Question by question: changing a small helical binder against FlgN

The target is the flagellar protein FlgN from Priestia, and the sequence shown may be only one domain of it.

Target sequence: MNVQEIQTILEKQVTLHKSLSVIVKEKTNFIIKQDVKALTASLQKEQSHIAAISALETKRIEAMEKSGHAARSIEEIAGSFSEYSILIPFQKQLIDIIQDIKYANDLNNQLLTQSLQLIHTELDLLVPSKRENSFNYTKTNNRSFQSNSIFNSKA

Starting binder design: MSKIEEKIELKKLLKELIRIQNDQDLVFIKVYYGILGDGDKKFKEAIKEIKEYKKAVDKLLKKL

A model of the two together, with the target as the first chain:
């Protein structure tokens, strides 16, 4: 059966998420320091990880379909077919890593939003033609980013 | 002039870093509900909320 294929895909997912977790956690310091070179490198790594993770999920769905278990949870299948119980630890591990990354991303999102608001204000003060327009309308600056609930989504 | 250019480049980079976190959330929701297999309704609601959030964020970032 395809248990081994699904297990291999989940192992790769765990590895990629662990690697992404390191990148996301290191990014906090780069945001604080406004390290453009490090942040640029982080962005590129994040883009590559997202693409690889998405491709692996597609392959997992295809493998589940080939096994006759389309759209079924790993727990549901393991309850019916004991050979699939070997997948349960990977499922739990992956859920935990995803939650860990989201916690770090929530912190980074707050810092990114604050940094963006600051640099936007600084540029409004430094750009002469835009400054003239801003004297009449600067009170409408993007204070909407101060509503952290929009960027603190736990989705 | 290089100071202004550096600030413009940093601003652009900060916007992209916010966008990539929204992209990560969408992928995480797909993986999370994919392995749980729980309720098409919860998955669809989560995807809808993320997409609406991404759309709102993109509109705000375009103003900056």
């Amino acid at each position: 059966m395809n248990v081994q294929e699904i297990q291999t895909i989940l192992e790769k997912q765990v590895t990629l998420h662990k690697s992404l977790s390191v990148i996301v956690k290191e990014k906090t310091n780069f945001i604080i320091k406004q390290d453009v070179k490090a942040l640029t490198a982080s962005l590129q790594k994040e883009q590559s990880h997202i693409a690889a993770i998405s491709a692996l999920e597609t392959k997992r769905i295809e493998a589940m379909e080939k096994s006759g278990h389309a759209a079924r949870s790993i727990e549901e299948i393991a309850g019916s077919f004991s050979e699939y119980s070997i997948l349960i630890p990977f499922q739990k591990q992956l859920i935990d890593i995803i939650q860990d990354i989201k916690y770090a991303n929530d912190l980074n999102n707050q810092l990114l939003t604050q940094s963006l608001q600051l640099i936007h204000t600084e540029l409004d003060l430094l750009v002469p033609s835009k400054r003239e327009n801003s004297f009449n309308y600067t009170k409408t600056n993007n204070r909407s980013f101060q509503s952290n609930s929009i960027f603190n989504s736990k989705a | 002039m290089s100071k202004i250019e550096e600030k413009i480049e940093l601003k652009k980079l900060l916007k992209e870093l916010i966008r990539i976190q929204n992209d990560q959330d969408l992928v995480f929701i797909k993986v999370y509900y994919g392995i749980l297999g729980d309720g098409d309704k919860k998955f669809k609601e989560a995807i809808k909320e993320i997409k609406e959030y991404k759309k709102a964020v993109d509109k705000l970032l375009k103003k900056l």

Every structure and every binding effect described here is computed, not measured, and may be wrong.

The first variant makes three changes in the binder's first helix: valine in place of Ile4, arginine in place of Lys7 and glutamate in place of Ile18. In the starting design, Ile4 lies against the target's Leu126, Lys7 forms a salt bridge with target Glu122 and touches Leu123 and Leu126, and Ile18 rests on target Leu112. What happens to predicted affinity?

Result: Predicted affinity falls sharply, so the starting design remains the best. The modelled binder shifts on the target. Val4 now meets Leu123, Arg7 hydrogen-bonds to His120 instead of pairing with Glu122, and Glu18 finds no steady partner. A charge where Ile18 met a leucine probably hurts, though the three changes cannot be separated.

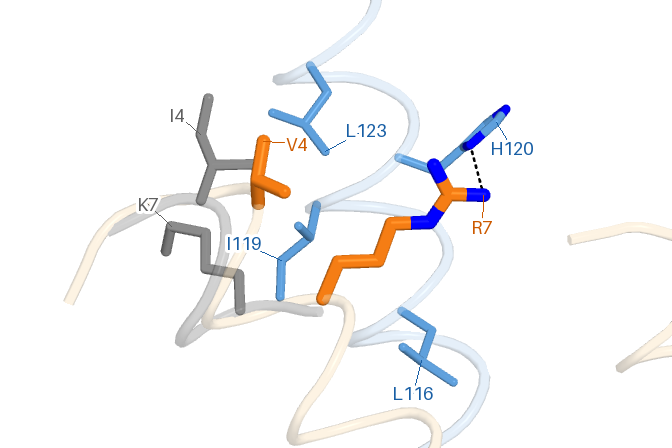
Old side chains in gray and new ones in orange show arginine in place of Lys7 and valine in place of Ile4, near the target's Leu116, Ile119, His120 and Leu123 in blue. In every panel, a dashed line is a polar contact in that particular model; the discussion ignores those that don't recur across predictions.

Now take the starting design again and put valine in place of Leu13, leucine in place of Ile18 and phenylalanine in place of Tyr32, all in the first helix. Leu13 touches target Val36 and Leu39, Ile18 touches Leu112, and Tyr32 touches Ile95. Does the modelled interaction get stronger or weaker?

Result: Neither; predicted affinity is essentially unchanged, and the starting design stays the best. Val13 keeps Leu39 but loses Val36, while Leu18 adds Asn109 and Phe32 adds Ile98 and Gln99. All three new residues are still nonpolar, which may be why the small losses and gains balance.

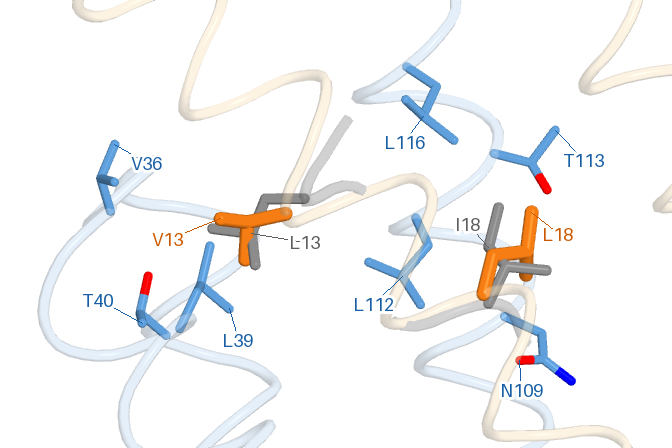
Leucine in place of Ile18 and valine in place of Leu13, with target residues including Val36, Leu39, Asn109 and Leu112.

What if the starting design takes phenylalanine in place of Ile8, aspartate in place of Leu13, glutamate in place of Val31 and, in the second helix, methionine in place of Tyr53? Ile8 touches target Leu123, Leu13 touches Val36 and Leu39, Val31 touches Glu57 and Ile98, and Tyr53 only grazes Asn109.

Result: The combination is computed to be unfavorable and is not kept. Phe8 holds Leu123, Asp13 loses Leu39, and Met53 has no steady contact. Glu31 gains hydrogen bonds to target Gln13 and His17 but sits close to Glu57. Repulsion between those two negative charges is a plausible cost, among four changes made together.

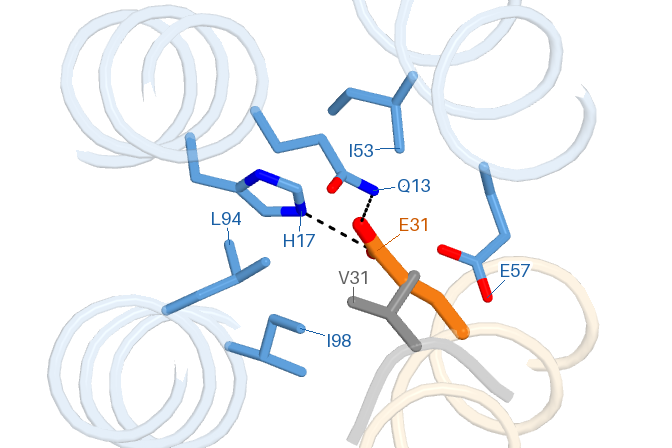
Glutamate in place of Val31, beside the target's Gln13, His17, Glu57 and Ile98.

The next variant of the starting design has phenylalanine in place of Lys11, asparagine in place of Gln21, tyrosine in place of Asp23 and leucine in place of Lys63. Lys11 touches target Ile119 and hydrogen-bonds to His120. Gln21 touches Asn105 and Asn109, and its side chain hydrogen-bonds to the backbone of Asn105. Asp23 grazes Ile50, and Lys63, in the second helix, grazes His120. Is this a predicted gain or loss?

Result: A predicted loss, so nothing carries forward. Yet Phe11 reaches Leu116, Ile119, His120 and Leu123, Tyr23 settles on Ile50, and Leu63 meets Tyr137. Asn21 hydrogen-bonds to target Lys27 but gives up Asn109. With more contacts gained than lost, the contacts do not explain the result.

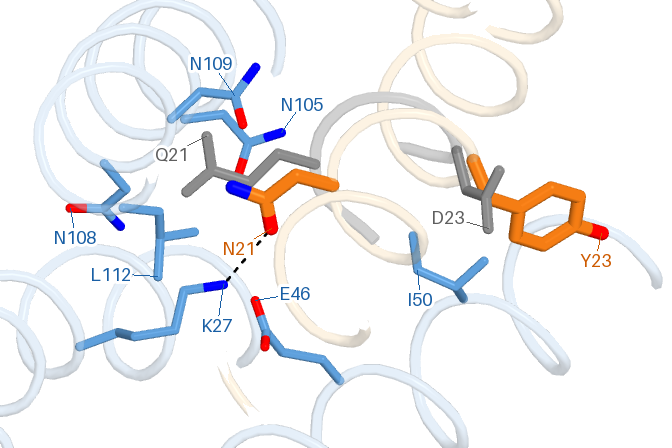
Asparagine in place of Gln21 and tyrosine in place of Asp23, with target residues including Lys27, Ile50, Asn105 and Asn109.

Can bulk help the first helix? Here the starting design receives phenylalanine in place of Leu13, methionine in place of Val31 and tyrosine in place of Leu36. Leu13 touches target Val36 and Leu39, Val31 touches Glu57 and Ile98, and Leu36 touches Ile95.

Result: Predicted affinity falls, and the starting design still leads. Phe13 keeps both of its neighbors and Met31 adds Gln13 and Ile53, but Tyr36 loses Ile95 and merely grazes Ser73. Nearby, the binder's Leu10, Glu16 and Ile20 each lose a target contact. The larger side chains may crowd their neighbors, though no single change can be blamed.

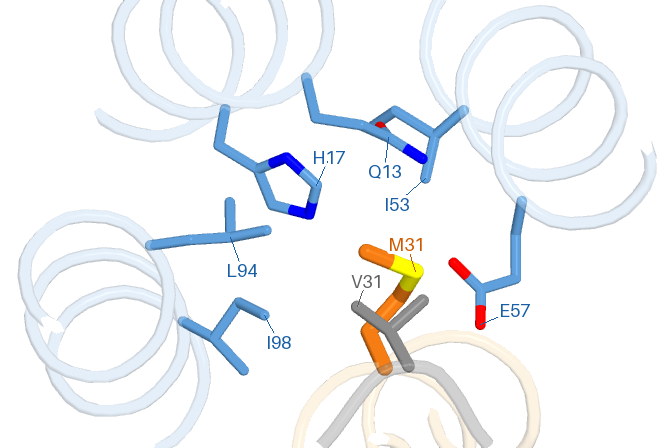
Methionine in place of Val31, with the target's Gln13, Ile53, Glu57 and Ile98.

Consider methionine in place of Ile8, glutamate in place of Asp25, glutamate in place of Ile35 and tryptophan in place of Tyr53, again from the starting design. Ile8 touches target Leu123, and Asp25 has a salt bridge with Lys102. Ile35, near the end of the first helix, touches Gln91 and Leu94, and its backbone hydrogen-bonds to Ile74 and Gln91. Tyr53 grazes Asn109. How does the variant fare?

Result: It suffers a large predicted loss and is dropped. Met8 and Glu25 keep their partners, although Glu25 also nears target Asp106, and Trp53 makes only light contacts. Glu35 forms a salt bridge with Arg60 but loses the backbone bond to Ile74 and sits near Glu57. Placing a charge where a nonpolar residue sat is a likely part of the cost.

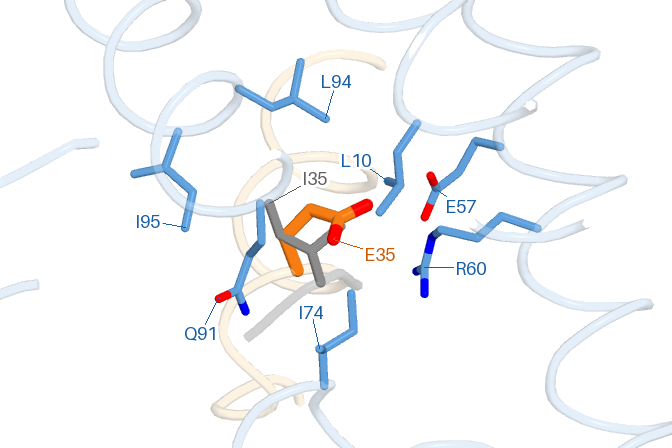
Glutamate in place of Ile35, with target residues including Glu57, Arg60, Ile74, Gln91 and Leu94.

Suppose the starting design takes phenylalanine in place of both Ile8 and Lys11, and, in the second helix, glycine in place of Val57 and histidine in place of Leu60. Ile8 touches target Leu123; Lys11 touches Ile119 and hydrogen-bonds to His120; Val57 and Leu60 have no steady contact. Which way does predicted affinity move?

Result: Down, so the best design so far is unchanged. Phe8 stays on Leu123, Phe11 spreads over Leu116, Ile119, His120 and Leu123, and His60 picks up Asn141 and Phe145. Gly57 only grazes the target. Glycine is flexible and may loosen the second helix, but the contacts themselves do not account for the loss.

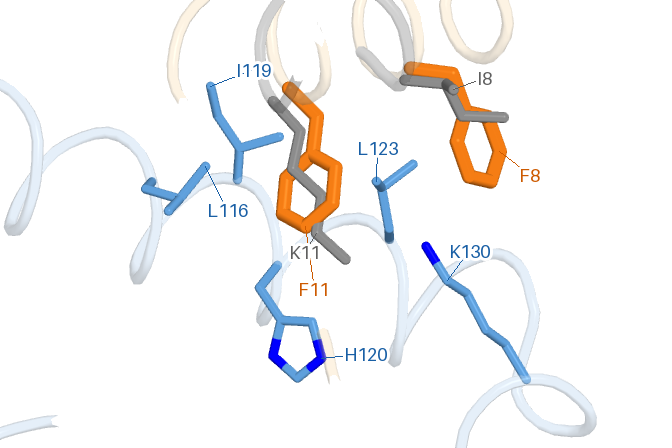
Phenylalanine in place of Lys11 and of Ile8, around the target's Leu116, Ile119, His120 and Leu123.

Three first-helix residues are trimmed or neutralized next: methionine in place of Lys7, alanine in place of Ile8 and threonine in place of Ile35. In the starting design, Lys7 pairs with target Glu122 and touches Leu123 and Leu126, Ile8 touches Leu123, and Ile35 touches Gln91 and Leu94 while its backbone bonds to Ile74 and Gln91. What does this do?

Result: Predicted affinity barely moves, and the starting design is retained. Met7 loses the salt bridge but still touches all three partners, while Ala8 only grazes Leu123. Thr35 loses the backbone bond to Ile74 and exchanges Leu94 for Ile95. New contacts from the binder's Asp25, Phe28 and Ile29 to target Ile150 and Phe151 may offset these losses.

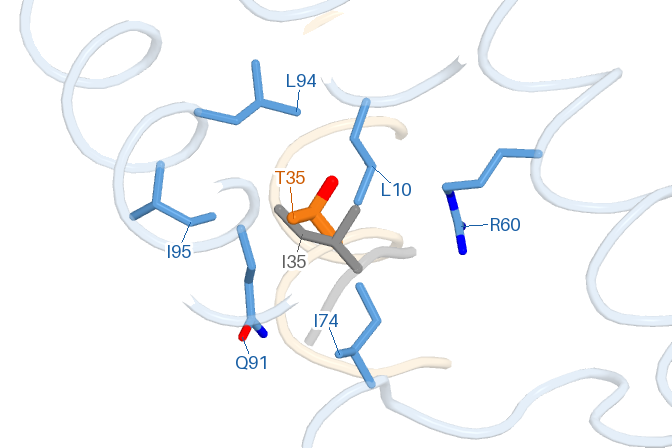
Threonine in place of Ile35, with target residues including Ile74, Gln91, Leu94 and Ile95.

Now the starting design gets valine in place of Ile4, leucine in place of Lys15, tyrosine in place of Gln24 and, in the loop at the chain's end, tyrosine in place of Leu64. Ile4 touches target Leu126, Lys15 touches Leu116, Gln24 hydrogen-bonds to Glu46 and Asn105 and touches Ile50, and Leu64 touches Leu116 and His120. Stronger or weaker?

Result: The modelled interaction gets weaker, and the changes are set aside. Val4 adds Val127 and Leu15 adds Tyr137, but Tyr64 loses its steady contacts. Tyr24 touches Glu46 and Ile50 without either hydrogen bond, a loss of polar pairing that probably matters.

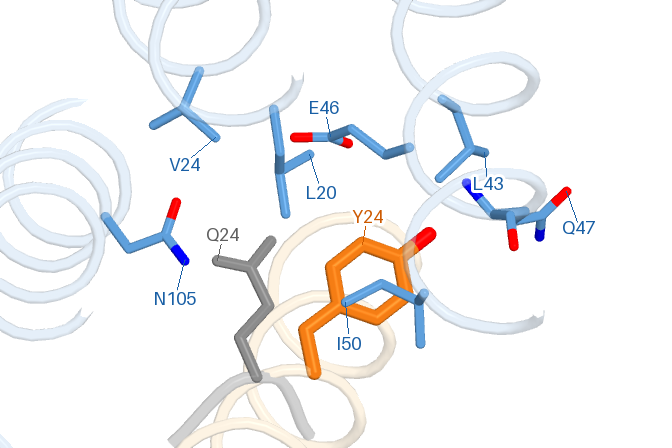
Tyrosine in place of Gln24, with target residues including Glu46, Ile50 and Asn105.

Would polar groups suit the middle of the first helix? This variant of the starting design has glutamine in place of both Leu13 and Leu17, plus tyrosine in place of Leu61 and arginine in place of Lys63 in the second helix. Leu13 touches target Val36 and Leu39; Leu17 touches Leu39, Leu43 and Leu112; Leu61 grazes Leu116 and Lys63 grazes His120.

Result: The set is computed to be unfavorable, leaving the starting design in front. Gln13 gains a hydrogen bond to Thr40 but loses both nonpolar neighbors. Gln17 keeps its three leucines and hydrogen-bonds to Lys27 and the backbone of Leu39. Tyr61 settles on Leu116, and Arg63 still only grazes His120. Polar side chains among leucines probably cost more than their new bonds return.

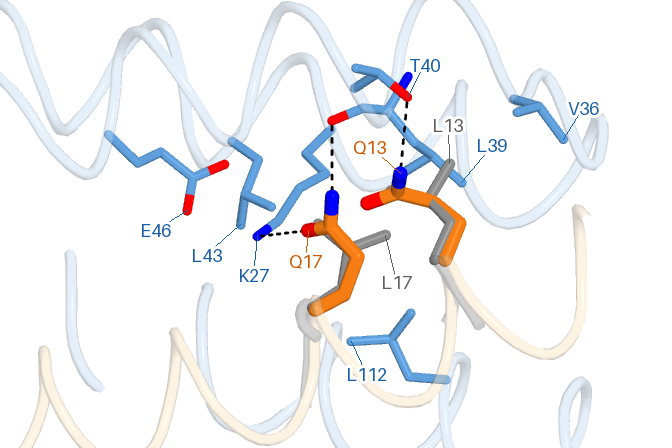
Glutamine in place of Leu17 and of Leu13, with target residues including Lys27, Leu39, Thr40, Leu43 and Leu112.

The following variant stays nonpolar: leucine in place of Val27, leucine in place of Ile35 and valine in place of Leu36, all in the first helix of the starting design. Val27 touches target Ile53. Ile35 touches Gln91 and Leu94, with backbone bonds to Ile74 and Gln91. Leu36 touches Ile95. What is the predicted effect?

Result: Predicted affinity rises, and all three changes carry forward in a new best design. Leu27 reaches Ile50 and Ser54 as well as Ile53. Leu35 keeps its nonpolar contact and the backbone bond to Ile74, though not the one to Gln91, while Val36 makes only light contacts. The wider reach of Leu27 is a reasonable explanation, not an isolated one.

From this new best design, what follows from phenylalanine in place of Leu10, valine in place of Lys11, alanine in place of Val31 and phenylalanine in place of Glu49? Leu10 touches target Gln34, Val36 and Ile119. Lys11 touches Ile119 and Leu123 and hydrogen-bonds to His120. Val31 touches Glu57, Leu94 and Ile98, and Glu49, in the second helix, grazes Ile150.

Result: Predicted affinity drops steeply, and none of the four is kept. Phe10 adds Leu39, but Val11 loses the hydrogen bond and Leu123, Ala31 only grazes Glu57 and Ile98, and Phe49 has no steady contact. The smaller Ala31 probably leaves nonpolar contact unfilled, though its share is unknown.

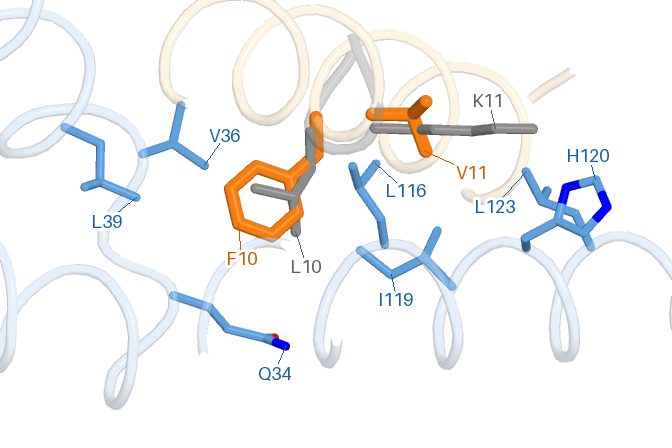
Phenylalanine in place of Leu10 and valine in place of Lys11, with target residues including Val36, Leu39, Ile119, His120 and Leu123.

The best design so far next takes histidine in place of Ile8, aspartate in place of Leu17 and tyrosine in place of Leu64. Ile8 touches target Leu123, and Leu17 touches Leu39, Leu43 and Leu112. Leu64 touches Leu116 and His120, with a backbone bond to His120. Does predicted affinity rise or fall?

Result: It falls, and the design is unchanged. His8 stays on Leu123, and Tyr64 adds Gln117 but loses the backbone bond. Asp17 gains a salt bridge with target Lys27, loses Leu39 and sits near Glu46. Its charge fits poorly among leucines, which may outweigh the new pairing.

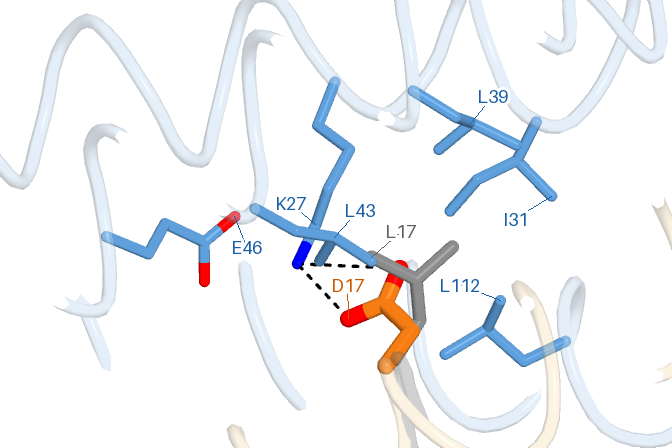
Aspartate in place of Leu17, with target residues including Lys27, Leu39, Leu43, Glu46 and Leu112.

What if the same design has arginine in place of Lys15, serine in place of Asp25 and glycine in place of Phe28? Lys15 touches target Leu116, Asp25 has no steady contact in this model, and Phe28 touches His17, Leu20, Ile98 and Ile101.

Result: A predicted loss, so the previous best stands. Arg15 still touches Leu116 and Ser25 hydrogen-bonds to Asn105, but Gly28 only grazes Ile98. Removing a whole aromatic side chain from a largely nonpolar site is the likeliest cause.

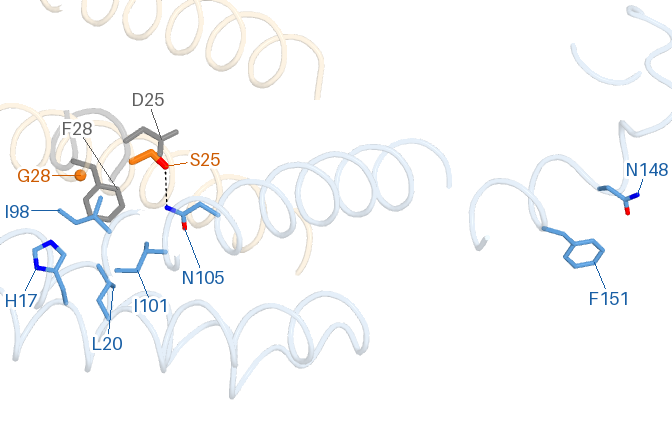
Glycine in place of Phe28 and serine in place of Asp25, with target residues including His17, Leu20, Ile98, Ile101 and Asn105.

Next come proline in place of Leu27, methionine in place of Phe28, phenylalanine in place of Tyr33 and, in the second helix, histidine in place of Ile50. Leu27 touches target Ile50, Ile53 and Ser54, and Phe28 touches His17, Leu20, Ile98 and Ile101. The binder's Tyr33 and Ile50 have no steady contact. How does the best design so far respond?

Result: The modelled interaction gets weaker, and the changes are not adopted. Pro27 keeps only target Ile50, Met28 swaps Leu20 for Ile50, and the other two remain without contacts. Proline tends to disrupt a helix, a likely problem at position 27.

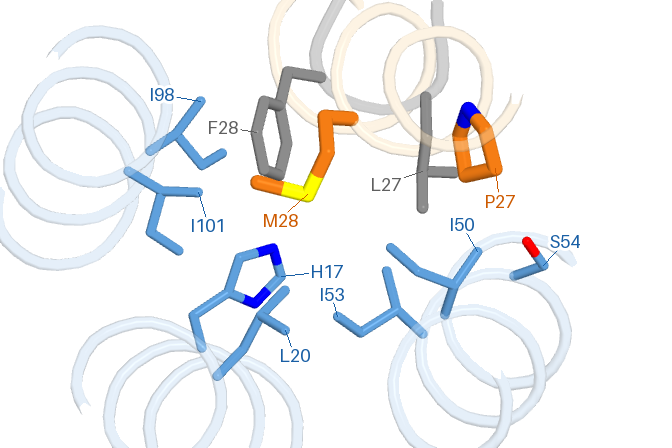
Methionine in place of Phe28 and proline in place of Leu27, with target residues including His17, Leu20, Ile50, Ile53 and Ile98.

Can changes at the edge of the interface matter? Here the second helix takes proline in place of Ala46, methionine in place of Glu49 and glutamate in place of Leu61. Ala46 has no steady contact, Glu49 grazes target Ile150, and Leu61 grazes Leu116.

Result: Predicted affinity falls, and the best design so far keeps its place. None of the new residues makes a steady contact. Elsewhere, Lys11 and the backbone of Leu64 lose their hydrogen bonds to His120, and the backbone of Gly34 loses its bond to Arg60. Proline may disturb the second helix, but that remains a guess.

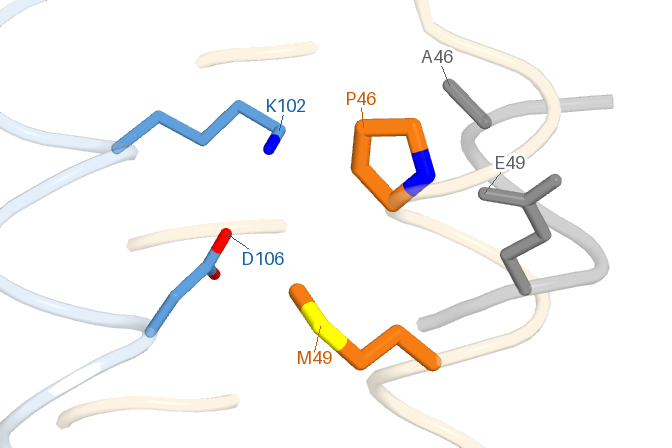
Methionine in place of Glu49 and proline in place of Ala46, near the target's Lys102 and Asp106.

Consider tyrosine in place of both Gln21 and Phe28, methionine in place of Leu35 and serine in place of Ala46. Gln21 touches target Asn105 and bonds to its backbone. Phe28 touches His17, Leu20, Ile98 and Ile101. Leu35 touches Gln91 and Leu94 and shares a backbone bond with Ile74, while Ala46 has no steady contact. Gain or loss?

Result: A loss, by prediction, with no change retained. Tyr21 adds Asn109 and a hydrogen bond to Asp106, and Met35 touches more residues while its backbone bond moves from Ile74 to Glu75. Tyr28 loses His17 and Ile98, and Ser46 touches nothing steadily. The added hydroxyl of Tyr28 may suit its nonpolar surroundings poorly.

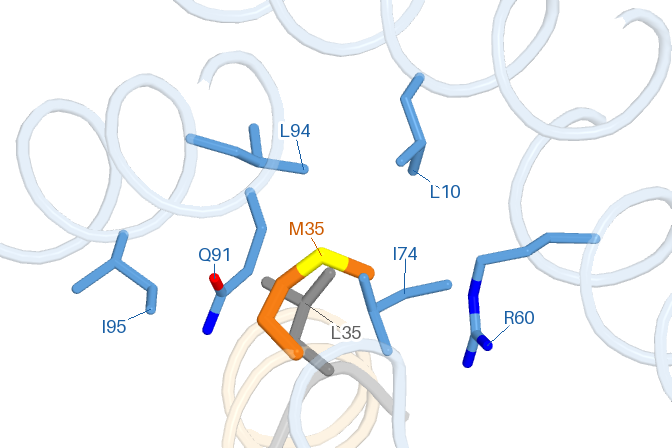
Methionine in place of Leu35, with target residues including Arg60, Ile74, Gln91, Leu94 and Ile95.

Now arginine replaces Ile20 and aspartate replaces Tyr32 in the first helix, with valine in place of Ile50 in the second. Ile20 touches target Leu43, Glu46, Gln47 and Ile50; Tyr32 touches Ile95; the binder's Ile50 has no steady contact. Do the new charges pay off?

Result: Not in the model: predicted affinity falls, and the best design so far is kept. Arg20 hydrogen-bonds to Gln47 but loses Glu46 and Ile50, and Asp32 gains a salt bridge with Lys102 while losing Ile95. Val50 still has no contact. Lost nonpolar contact probably outweighs the new polar pairings.

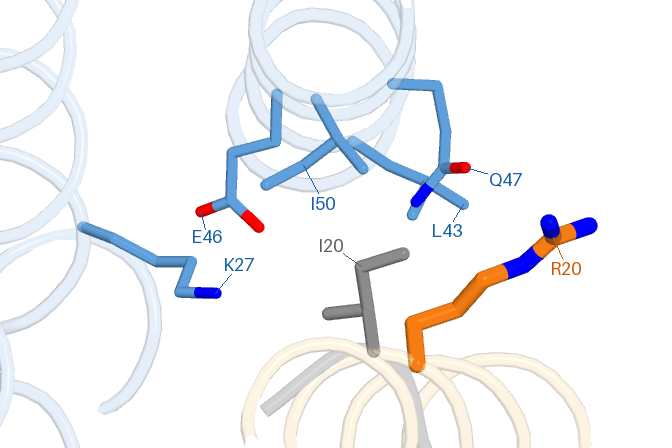
Arginine in place of Ile20, with target residues including Leu43, Glu46, Gln47 and Ile50.

Finally, what comes of valine in place of Leu13, isoleucine in place of Gln21, phenylalanine in place of Leu60 and isoleucine in place of Leu64? Leu13 touches target Val36, Leu39 and Thr40. Gln21 touches Asn105 and bonds to its backbone. Leu60, in the second helix, has no steady contact. Leu64 touches Leu116 and His120, with a backbone bond to His120.

Result: Predicted affinity rises, and all four changes are carried into the best design. Val13 keeps only Leu39, and Ile64 keeps its two neighbors without the backbone bond. Ile21 trades its hydrogen bond for contact with Asn105, Asn108 and Asn109. Phe60 now reaches Phe135 and Tyr137, and this new aromatic contact is a plausible source of the gain, though not a proven one.

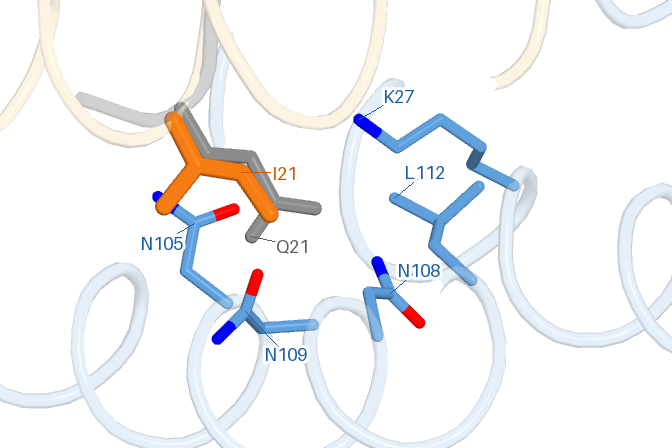
Isoleucine in place of Gln21, with target residues including Asn105, Asn108, Asn109 and Leu112.

This last variant is the best design overall, with a predicted affinity above that of the starting design. It combines Val13, Ile21, Leu27, Leu35, Val36, Phe60 and Ile64.

Best design: MSKIEEKIELKKVLKELIRIINDQDLLFIKVYYGLVGDGDKKFKEAIKEIKEYKKAVDKFLKKI

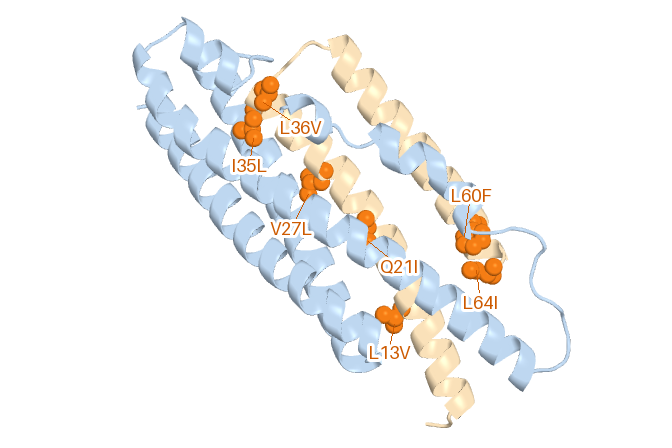
The whole final complex, with the target in pale blue, the binder in pale orange and the side chains that differ from the start as orange spheres.

What does this target want from a binder? The predictions favor a first helix that carries most of the interface with nonpolar side chains. Positions 17, 20 and 28 meet the target's leucines and isoleucines, and every polar, charged or trimmed replacement tried there comes in a losing set. Position 13 accepts valine, while phenylalanine, glutamine and aspartate all appear in losing sets. Leucine looks suitable at 27 and 35; at 35, threonine is roughly neutral in its set and glutamate belongs to one of the worst.

A few polar positions also seem worth keeping. Lys11 and Gln24 hydrogen-bond to the target, and Asp25 can pair with target Lys102; replacements at all three occur only in losing sets. The salt bridge from Lys7 looks less essential, since methionine is tolerated in one combination. In the second helix, an aromatic residue at 60 can reach the target's Phe135 and Tyr137.

The predictions advise against burying charge among the target's leucines, putting proline within either helix, or assuming that more bulk or more contacts means stronger binding. Several variants gain contacts and still lose. Because changes were always tested in groups, these lessons are leanings, not proofs about single residues.